User: The target is a Haloferax protein annotated as "Pyrrolo-quinoline quinone", possibly just one domain of it. Where would a minibinder sit?

Expert: The site combines a strand near the target's N-terminus with neighboring strands and loops. All structures and binding effects here are computed, with no experimental measurement behind them.

User: The target sequence is: MLGSVVAIQPGAVGDPLTEWRYAPGETNFETPTVVDGDVYIPGERLHALSAATGAVRWTAPVRATAGVSTDGERLTPVDDGSLVALDTADGTDRWRVSLAPEAGVFFRTRPLVTTHSVVVTTEKPQLDARVETFAVDRESGGTLVALAD

The starting 72-residue binder, our first template, is: RDFVDRVRELMRALGSGAPVFIFENDDGPSAQIVSEDGDVLSLSPDELRDFGDDAEALVARVRRAFPDVFDR

Computed backbone of the complex, before any changes:
Amino acid sequence: MLGSVVAIQPGAVGDPLTEWRYAPGETNFETPTVVDGDVYIPGERLHALSAATGAVRWTAPVRATAGVSTDGERLTPVDDGSLVALDTADGTDRWRVSLAPEAGVFFRTRPLVTTHSVVVTTEKPQLDARVETFAVDRESGGTLVALAD
Amino acid sequence: RDFVDRVRELMRALGSGAPVFIFENDDGPSAQIVSEDGDVLSLSPDELRDFGDDAEALVARVRRAFPDVFDR
């Protein structure tokens, strides 16, 4: 089946491997994030699965093109120029902020979650690859710092 | 199936540790070993083609990339 993910996991020492397969009909998966028994797989949607069984916990309409970061209660994917905070329990939006409204801007790395903020870096290739760094409030998405160069 | 079988052989040789995720996309298969610390090692079909020829060297390379994850 095209567009599937197979997970192979070690058991305890001496135990056989376990594996599962997940085939949601998408073809462009990105690097998963594994946290606290869950796996978050970016695709056409963001998929949250049990790491042990592959059972779907939820999906969200977010492409997470620069990967996913988490503080345990929230996931912070980047979705097409917006930084999004999702509730890890059910994938619902907690906040969303547009950081790069111009066409031709992308996020190069996954968001960095700090104690008070989420930090992202954008690149604008049509503007001589201008780099901007944003720090937003972790709780609200409000902009704390915006730096160019 | 041959790529997935070789990944299984590697995982058995490594013992306990991080999971591997195999993507079966249109461009062909690829595998990523992903730790909970966020470390990622990507493995291509070319890298696994010769696993049987020098399995000990491949295992050692994975263990060096993930020194705190795989015990043996």

What does M11I do? Binder M11, in the first helix, rests against target I8 and L17.

Expert: It ranks worse. Isoleucine keeps those partners and adds target P10, but binder E24 loses a backbone hydrogen bond to target G3. Flexible methionine may fit this patch better than a branched side chain.

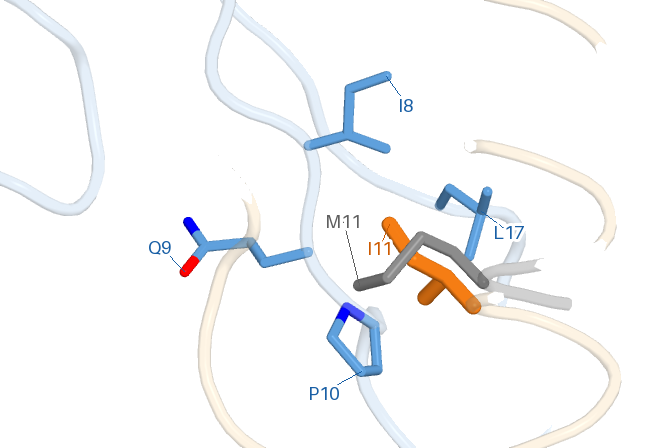
M11I is shown with target I8, Q9, P10 and L17, with the old side chain gray, the new one orange and target residues blue. Throughout, dashed lines are the polar contacts of just the one model drawn; a bond that most other predictions lack is treated as absent in the text.

User: And F21L? This ring on the binder's first strand lies among target V5, A7, W20, P32, V34 and V39.

Expert: It is predicted to be severely damaging. The complex cannot be modelled reliably, so its contacts are unknown. Leucine is probably too small to fill this hydrophobic pocket.

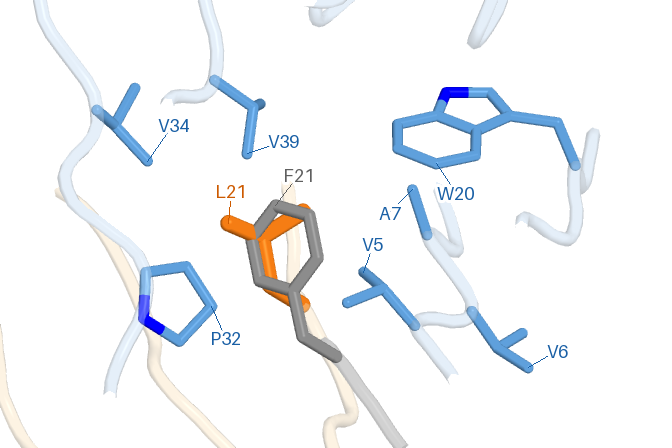
F21L is shown with target V5, V6, A7, W20, P32, V34 and V39.

User: Binder D26, in a loop, only grazes target L2 and T27. How does D26E fare?

Expert: It is predicted to be beneficial and becomes the template. E26 forms a backbone hydrogen bond with target T27, binder N25 also meets T27, and binder E24 bonds to the target's M1 backbone. With charge unchanged, the gain may come from a better-seated loop.

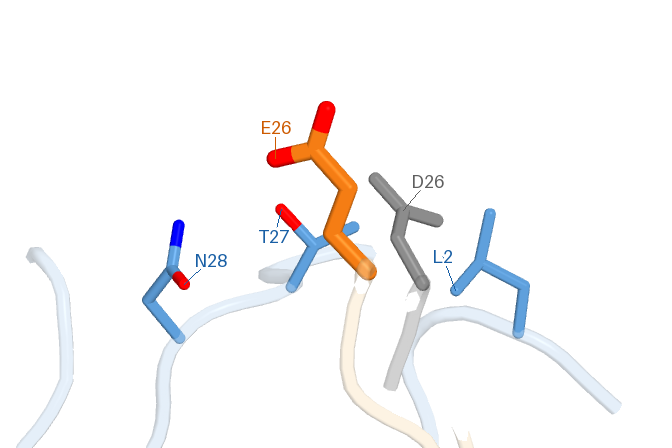
D26E is shown with target L2, T27 and N28.

User: What about Q32H? On the binder's second strand, Q32 touches and hydrogen-bonds to target T31.

Expert: The mutant is predicted to bind more tightly, so the template is now D26E/Q32H. Histidine leaves T31 for target P32, while binder F23 gains target E30 and I41. A flat ring against proline plausibly outweighs the lost hydrogen bond.

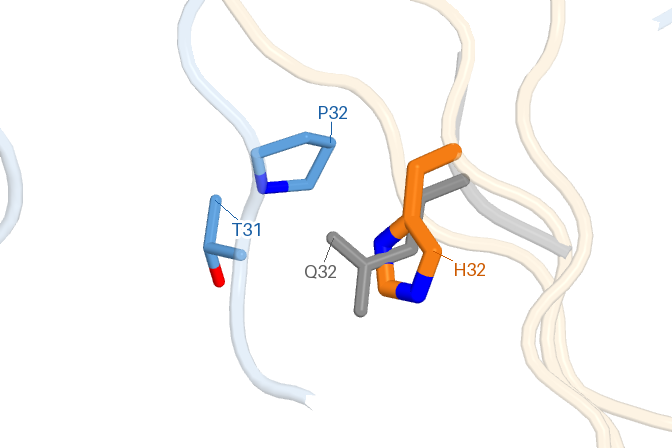
Q32H is shown with target T31 and P32.

User: Binder I22 pairs its backbone with target V6 and contacts V6 and I8. What happens with I22Y?

Expert: That is expected to hurt. The backbone bond survives, but the side-chain contacts with V6 and I8 disappear. The ring may be too bulky to nestle beside the target strand.

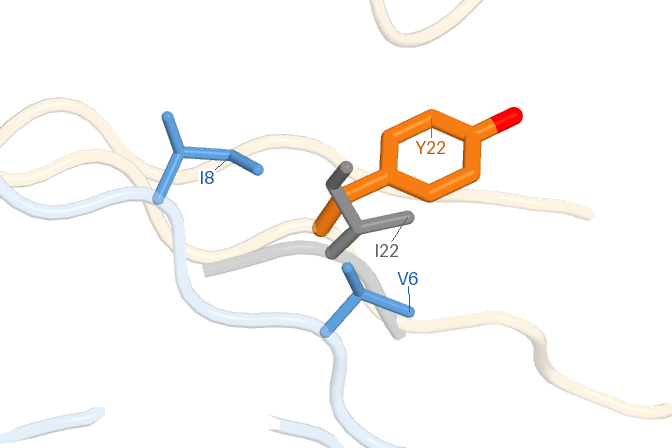
I22Y is shown with target V6 and I8.

User: And N25Y? In the binder's loop, N25 touches target N28 and F29 and hydrogen-bonds to the F29 backbone.

Expert: It is predicted to be deleterious. Tyrosine retains the bond and trades N28 for target T27, while binder E24 loses target M1. A large, rigid ring may shift the loop.

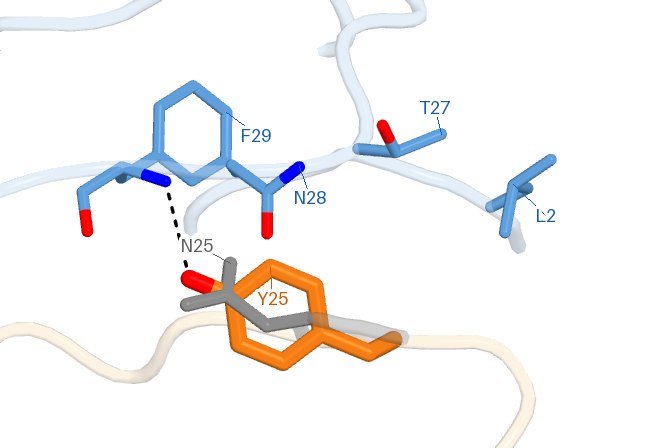
N25Y is shown with target L2, T27, N28 and F29.

User: Binder E24 forms a salt bridge with target R21, hydrogen-bonds to M1, and pairs its backbone with G3 and S4. What does E24A do?

Expert: It is predicted to be neutral, and the template stays. Alanine gives up R21 and M1 but touches target L2 and preserves the pairing, suggesting that the backbone matters more here than the charge.

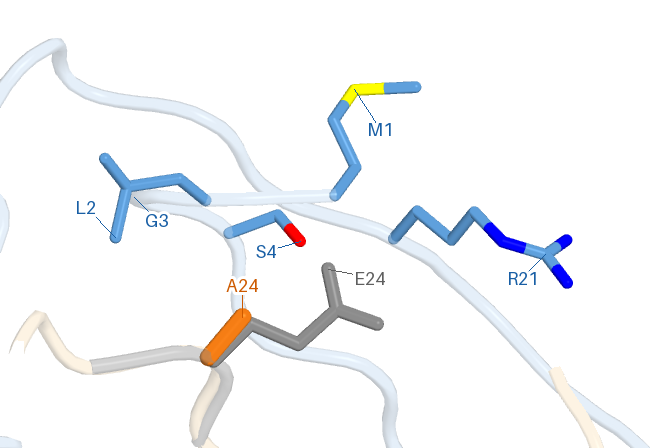
E24A is shown with target M1, L2, G3, S4 and R21.

User: How about F21H, at the binder ring surrounded by target A7, W20, P32, V34 and V39?

Expert: Weaker binding is predicted. Histidine keeps those neighbors except V34. Being smaller and more polar, it probably suits the pocket less well than phenylalanine, although it does less harm than leucine.

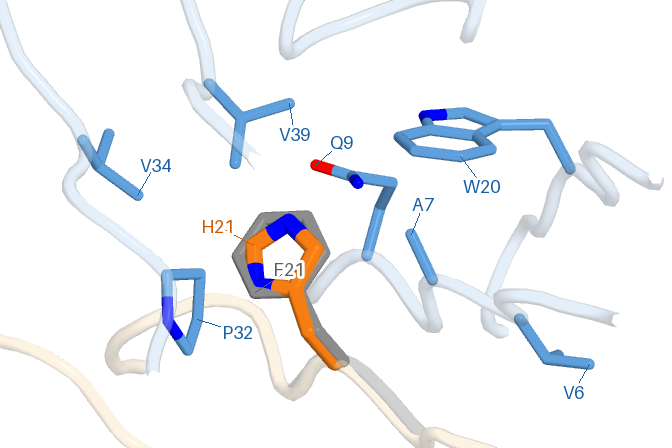
F21H is shown with target V6, A7, Q9, W20, P32, V34 and V39.

User: E24D shortens the binder acid that reaches target M1 and R21. What is the result?

Expert: It ranks about the same and is not adopted. Aspartate bonds to the target's M1 and L2 backbone and maintains the strand pairing. Again, the R21 salt bridge is lost and appears dispensable.

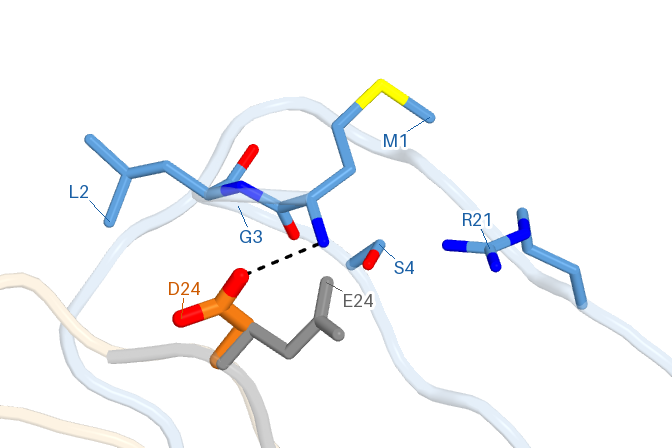
E24D is shown with target M1, L2, G3, S4 and R21.

User: What of N25M, replacing the binder amide that sits by target N28 and bonds to F29?

Expert: It is predicted to be tolerated, without displacing the template. Methionine loses the hydrogen bond but lies along target T27, N28 and F29. Since tyrosine keeps that bond yet ranks worse, fit seems more important.

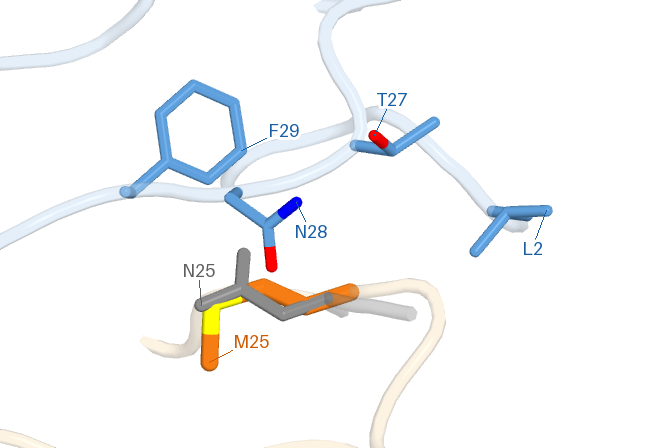
N25M is shown with target L2, T27, N28 and F29.

User: Binder R12, in the first helix, leans on target L17. Does R12E matter?

Expert: The charge reversal is predicted to be neutral, so arginine stays. Glutamate hardly reaches L17, which suggests this contact contributes little.

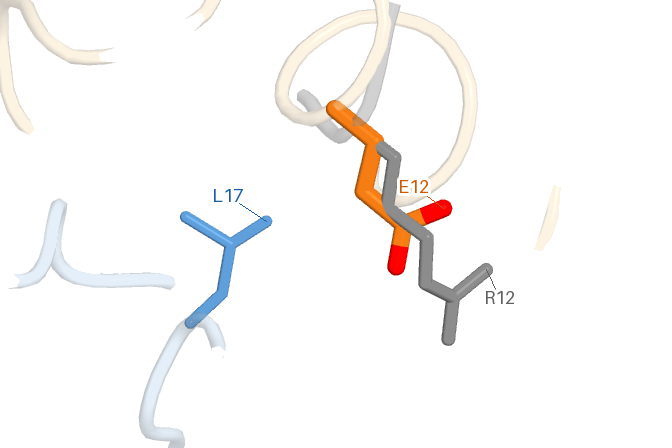
R12E is shown with target L17.

User: And V20L? Binder V20 makes a backbone hydrogen bond with target I8.

Expert: No real change is predicted, and the template is kept. Leucine makes the same bond, which needs no particular side chain, although binder I22 loses touch with I8.

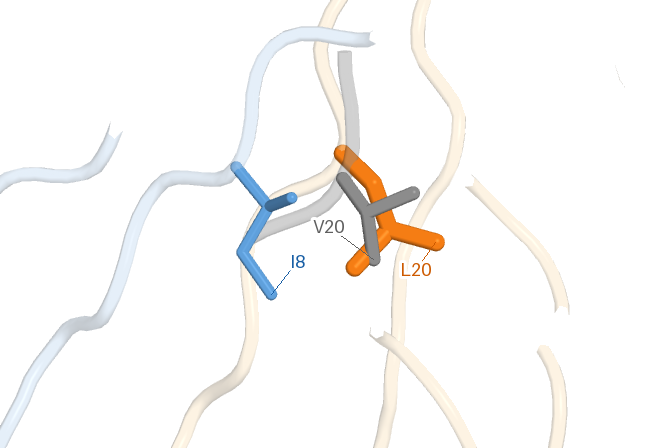
V20L is shown with target I8.

User: What does I22F do, where the binder's isoleucine lies against target V6 and I8?

Expert: It ranks worse. Phenylalanine keeps both contacts and the backbone bond, so lost packing cannot explain both aromatic mutants. Isoleucine's compact, branched shape may simply support this strand better.

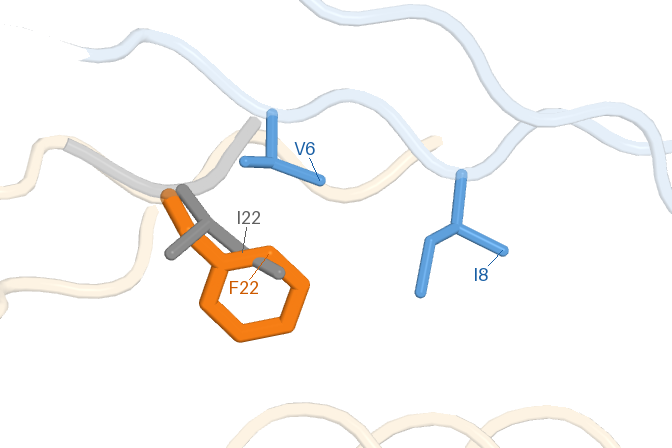
I22F is shown with target V6 and I8.

User: Binder P19, on the first strand, now only brushes target I8, Q9 and P10. What about P19V?

Expert: It is predicted to be advantageous, making the template P19V/D26E/Q32H. Valine settles against target Q9, as does binder M11, and binder S16 reaches target P10. Valine favors strands more than proline does, which may improve alignment with the target.

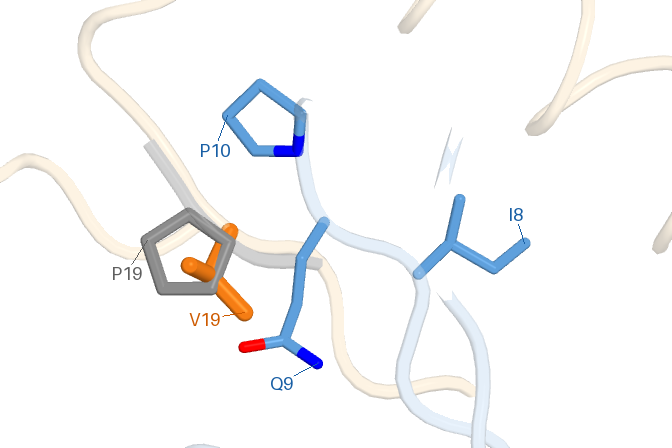
P19V is shown with target I8, Q9 and P10.

User: Binder A31, on the second strand, has no lasting target contact. How does A31L do?

Expert: It is expected to hurt. Leucine finds no steady partner either, while binder S16 loses target P10 and binder F21 loses target V5. The extra bulk may disturb the binder's own packing.

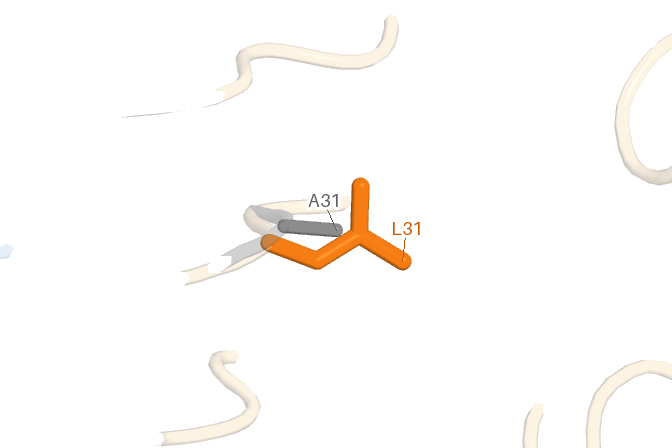
A31L is shown with no target residue near enough to draw.

User: And V20N, where the binder's backbone pairs with target I8?

Expert: The mutation is predicted to be tolerated but is not carried forward. The backbone bond persists, so a hydrophobic side chain seems unnecessary here.

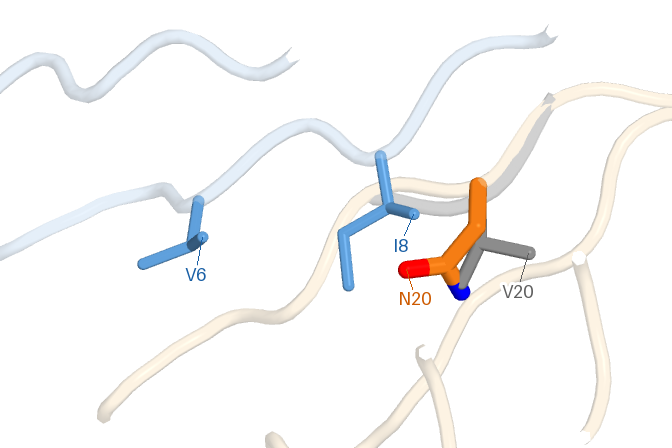
V20N is shown with target V6 and I8.

User: Binder S16, in a loop, touches target P10. What happens with S16M?

Expert: The mutant is predicted to bind more weakly. Methionine makes only glancing contact with P10, and binder E24 loses its salt bridge, though that is harmless in other mutants. A small residue probably lets this loop approach more closely.

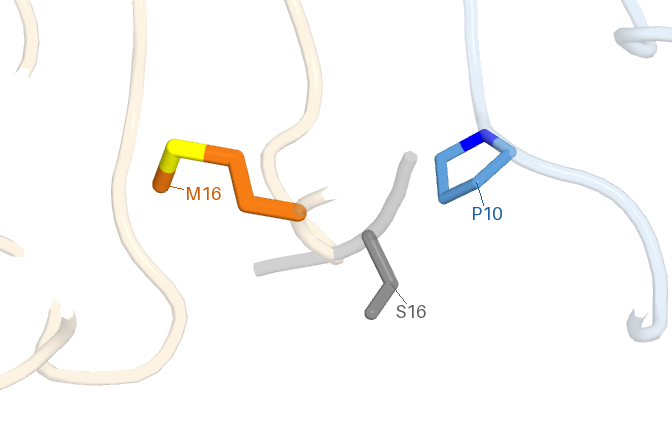
S16M is shown with target P10.

User: What about D27N? This binder loop residue has no consistent target partner.

Expert: It is predicted to be neutral, leaving the template unchanged. Asparagine also stays clear of the target, so the charge here seems unimportant.

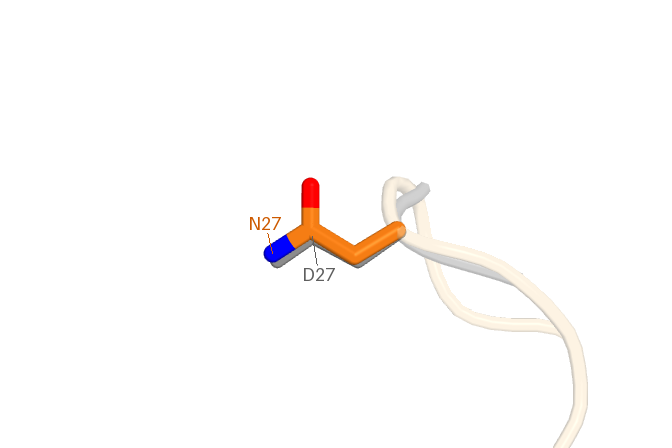
D27N is shown with no target residue near enough to draw.

User: How does V20L fare with P19V present? Binder V20 still pairs with the backbone of target I8.

Expert: This time it ranks worse. Leucine keeps the bond and adds side-chain contact with I8, but binder V7 loses I8, binder R8 loses contact with target E19, and binder M11 loses target Q9. Leucine may crowd the helix in this template, so tolerance appears to depend on the neighbors.

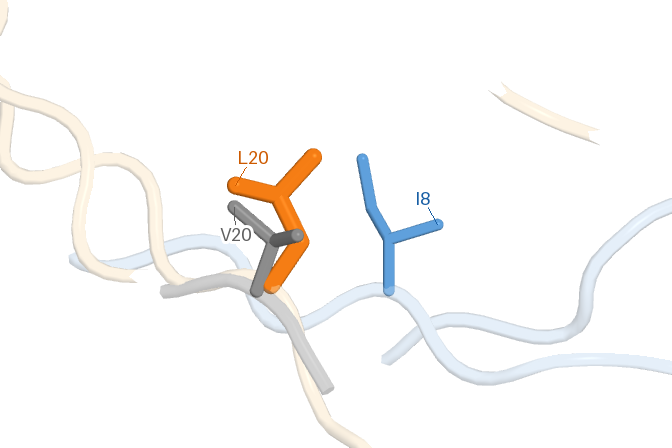
V20L is shown with target I8.

User: Which design is best overall?

Expert: P19V/D26E/Q32H ranks far better than the start and has a confidently predicted interface.

Its sequence is: RDFVDRVRELMRALGSGAVVFIFENEDGPSAHIVSEDGDVLSLSPDELRDFGDDAEALVARVRRAFPDVFDR

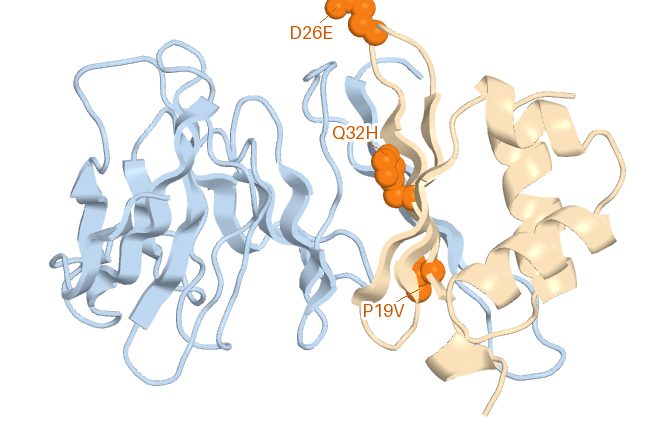
The final complex is shown with the target pale blue, the binder pale orange and the side chains that differ from the start as orange spheres.

User: What does this target want from a binder?

Expert: The predictions favor a strand whose backbone, at binder positions 20, 22 and 24, pairs with target I8, V6, S4 and G3. Binder position 21 needs a large nonpolar ring for the pocket around target W20, while binder F23, never varied, covers the patch around target F29 and P32.

Around that core, they favor valine at binder position 19 beside target Q9, glutamate at 26 by target T27, and histidine at 32 against target P32. Isoleucine at binder position 22 and methionine at 11 are worth keeping, whereas the charges at 12, 24 and 27 appear to matter little.

The changes predicted to be worth avoiding in the binder are a smaller or more polar residue at 21, aromatics at 22, tyrosine at 25, isoleucine at 11, and added bulk at 16 or 31, along with leucine at 20 once valine occupies 19.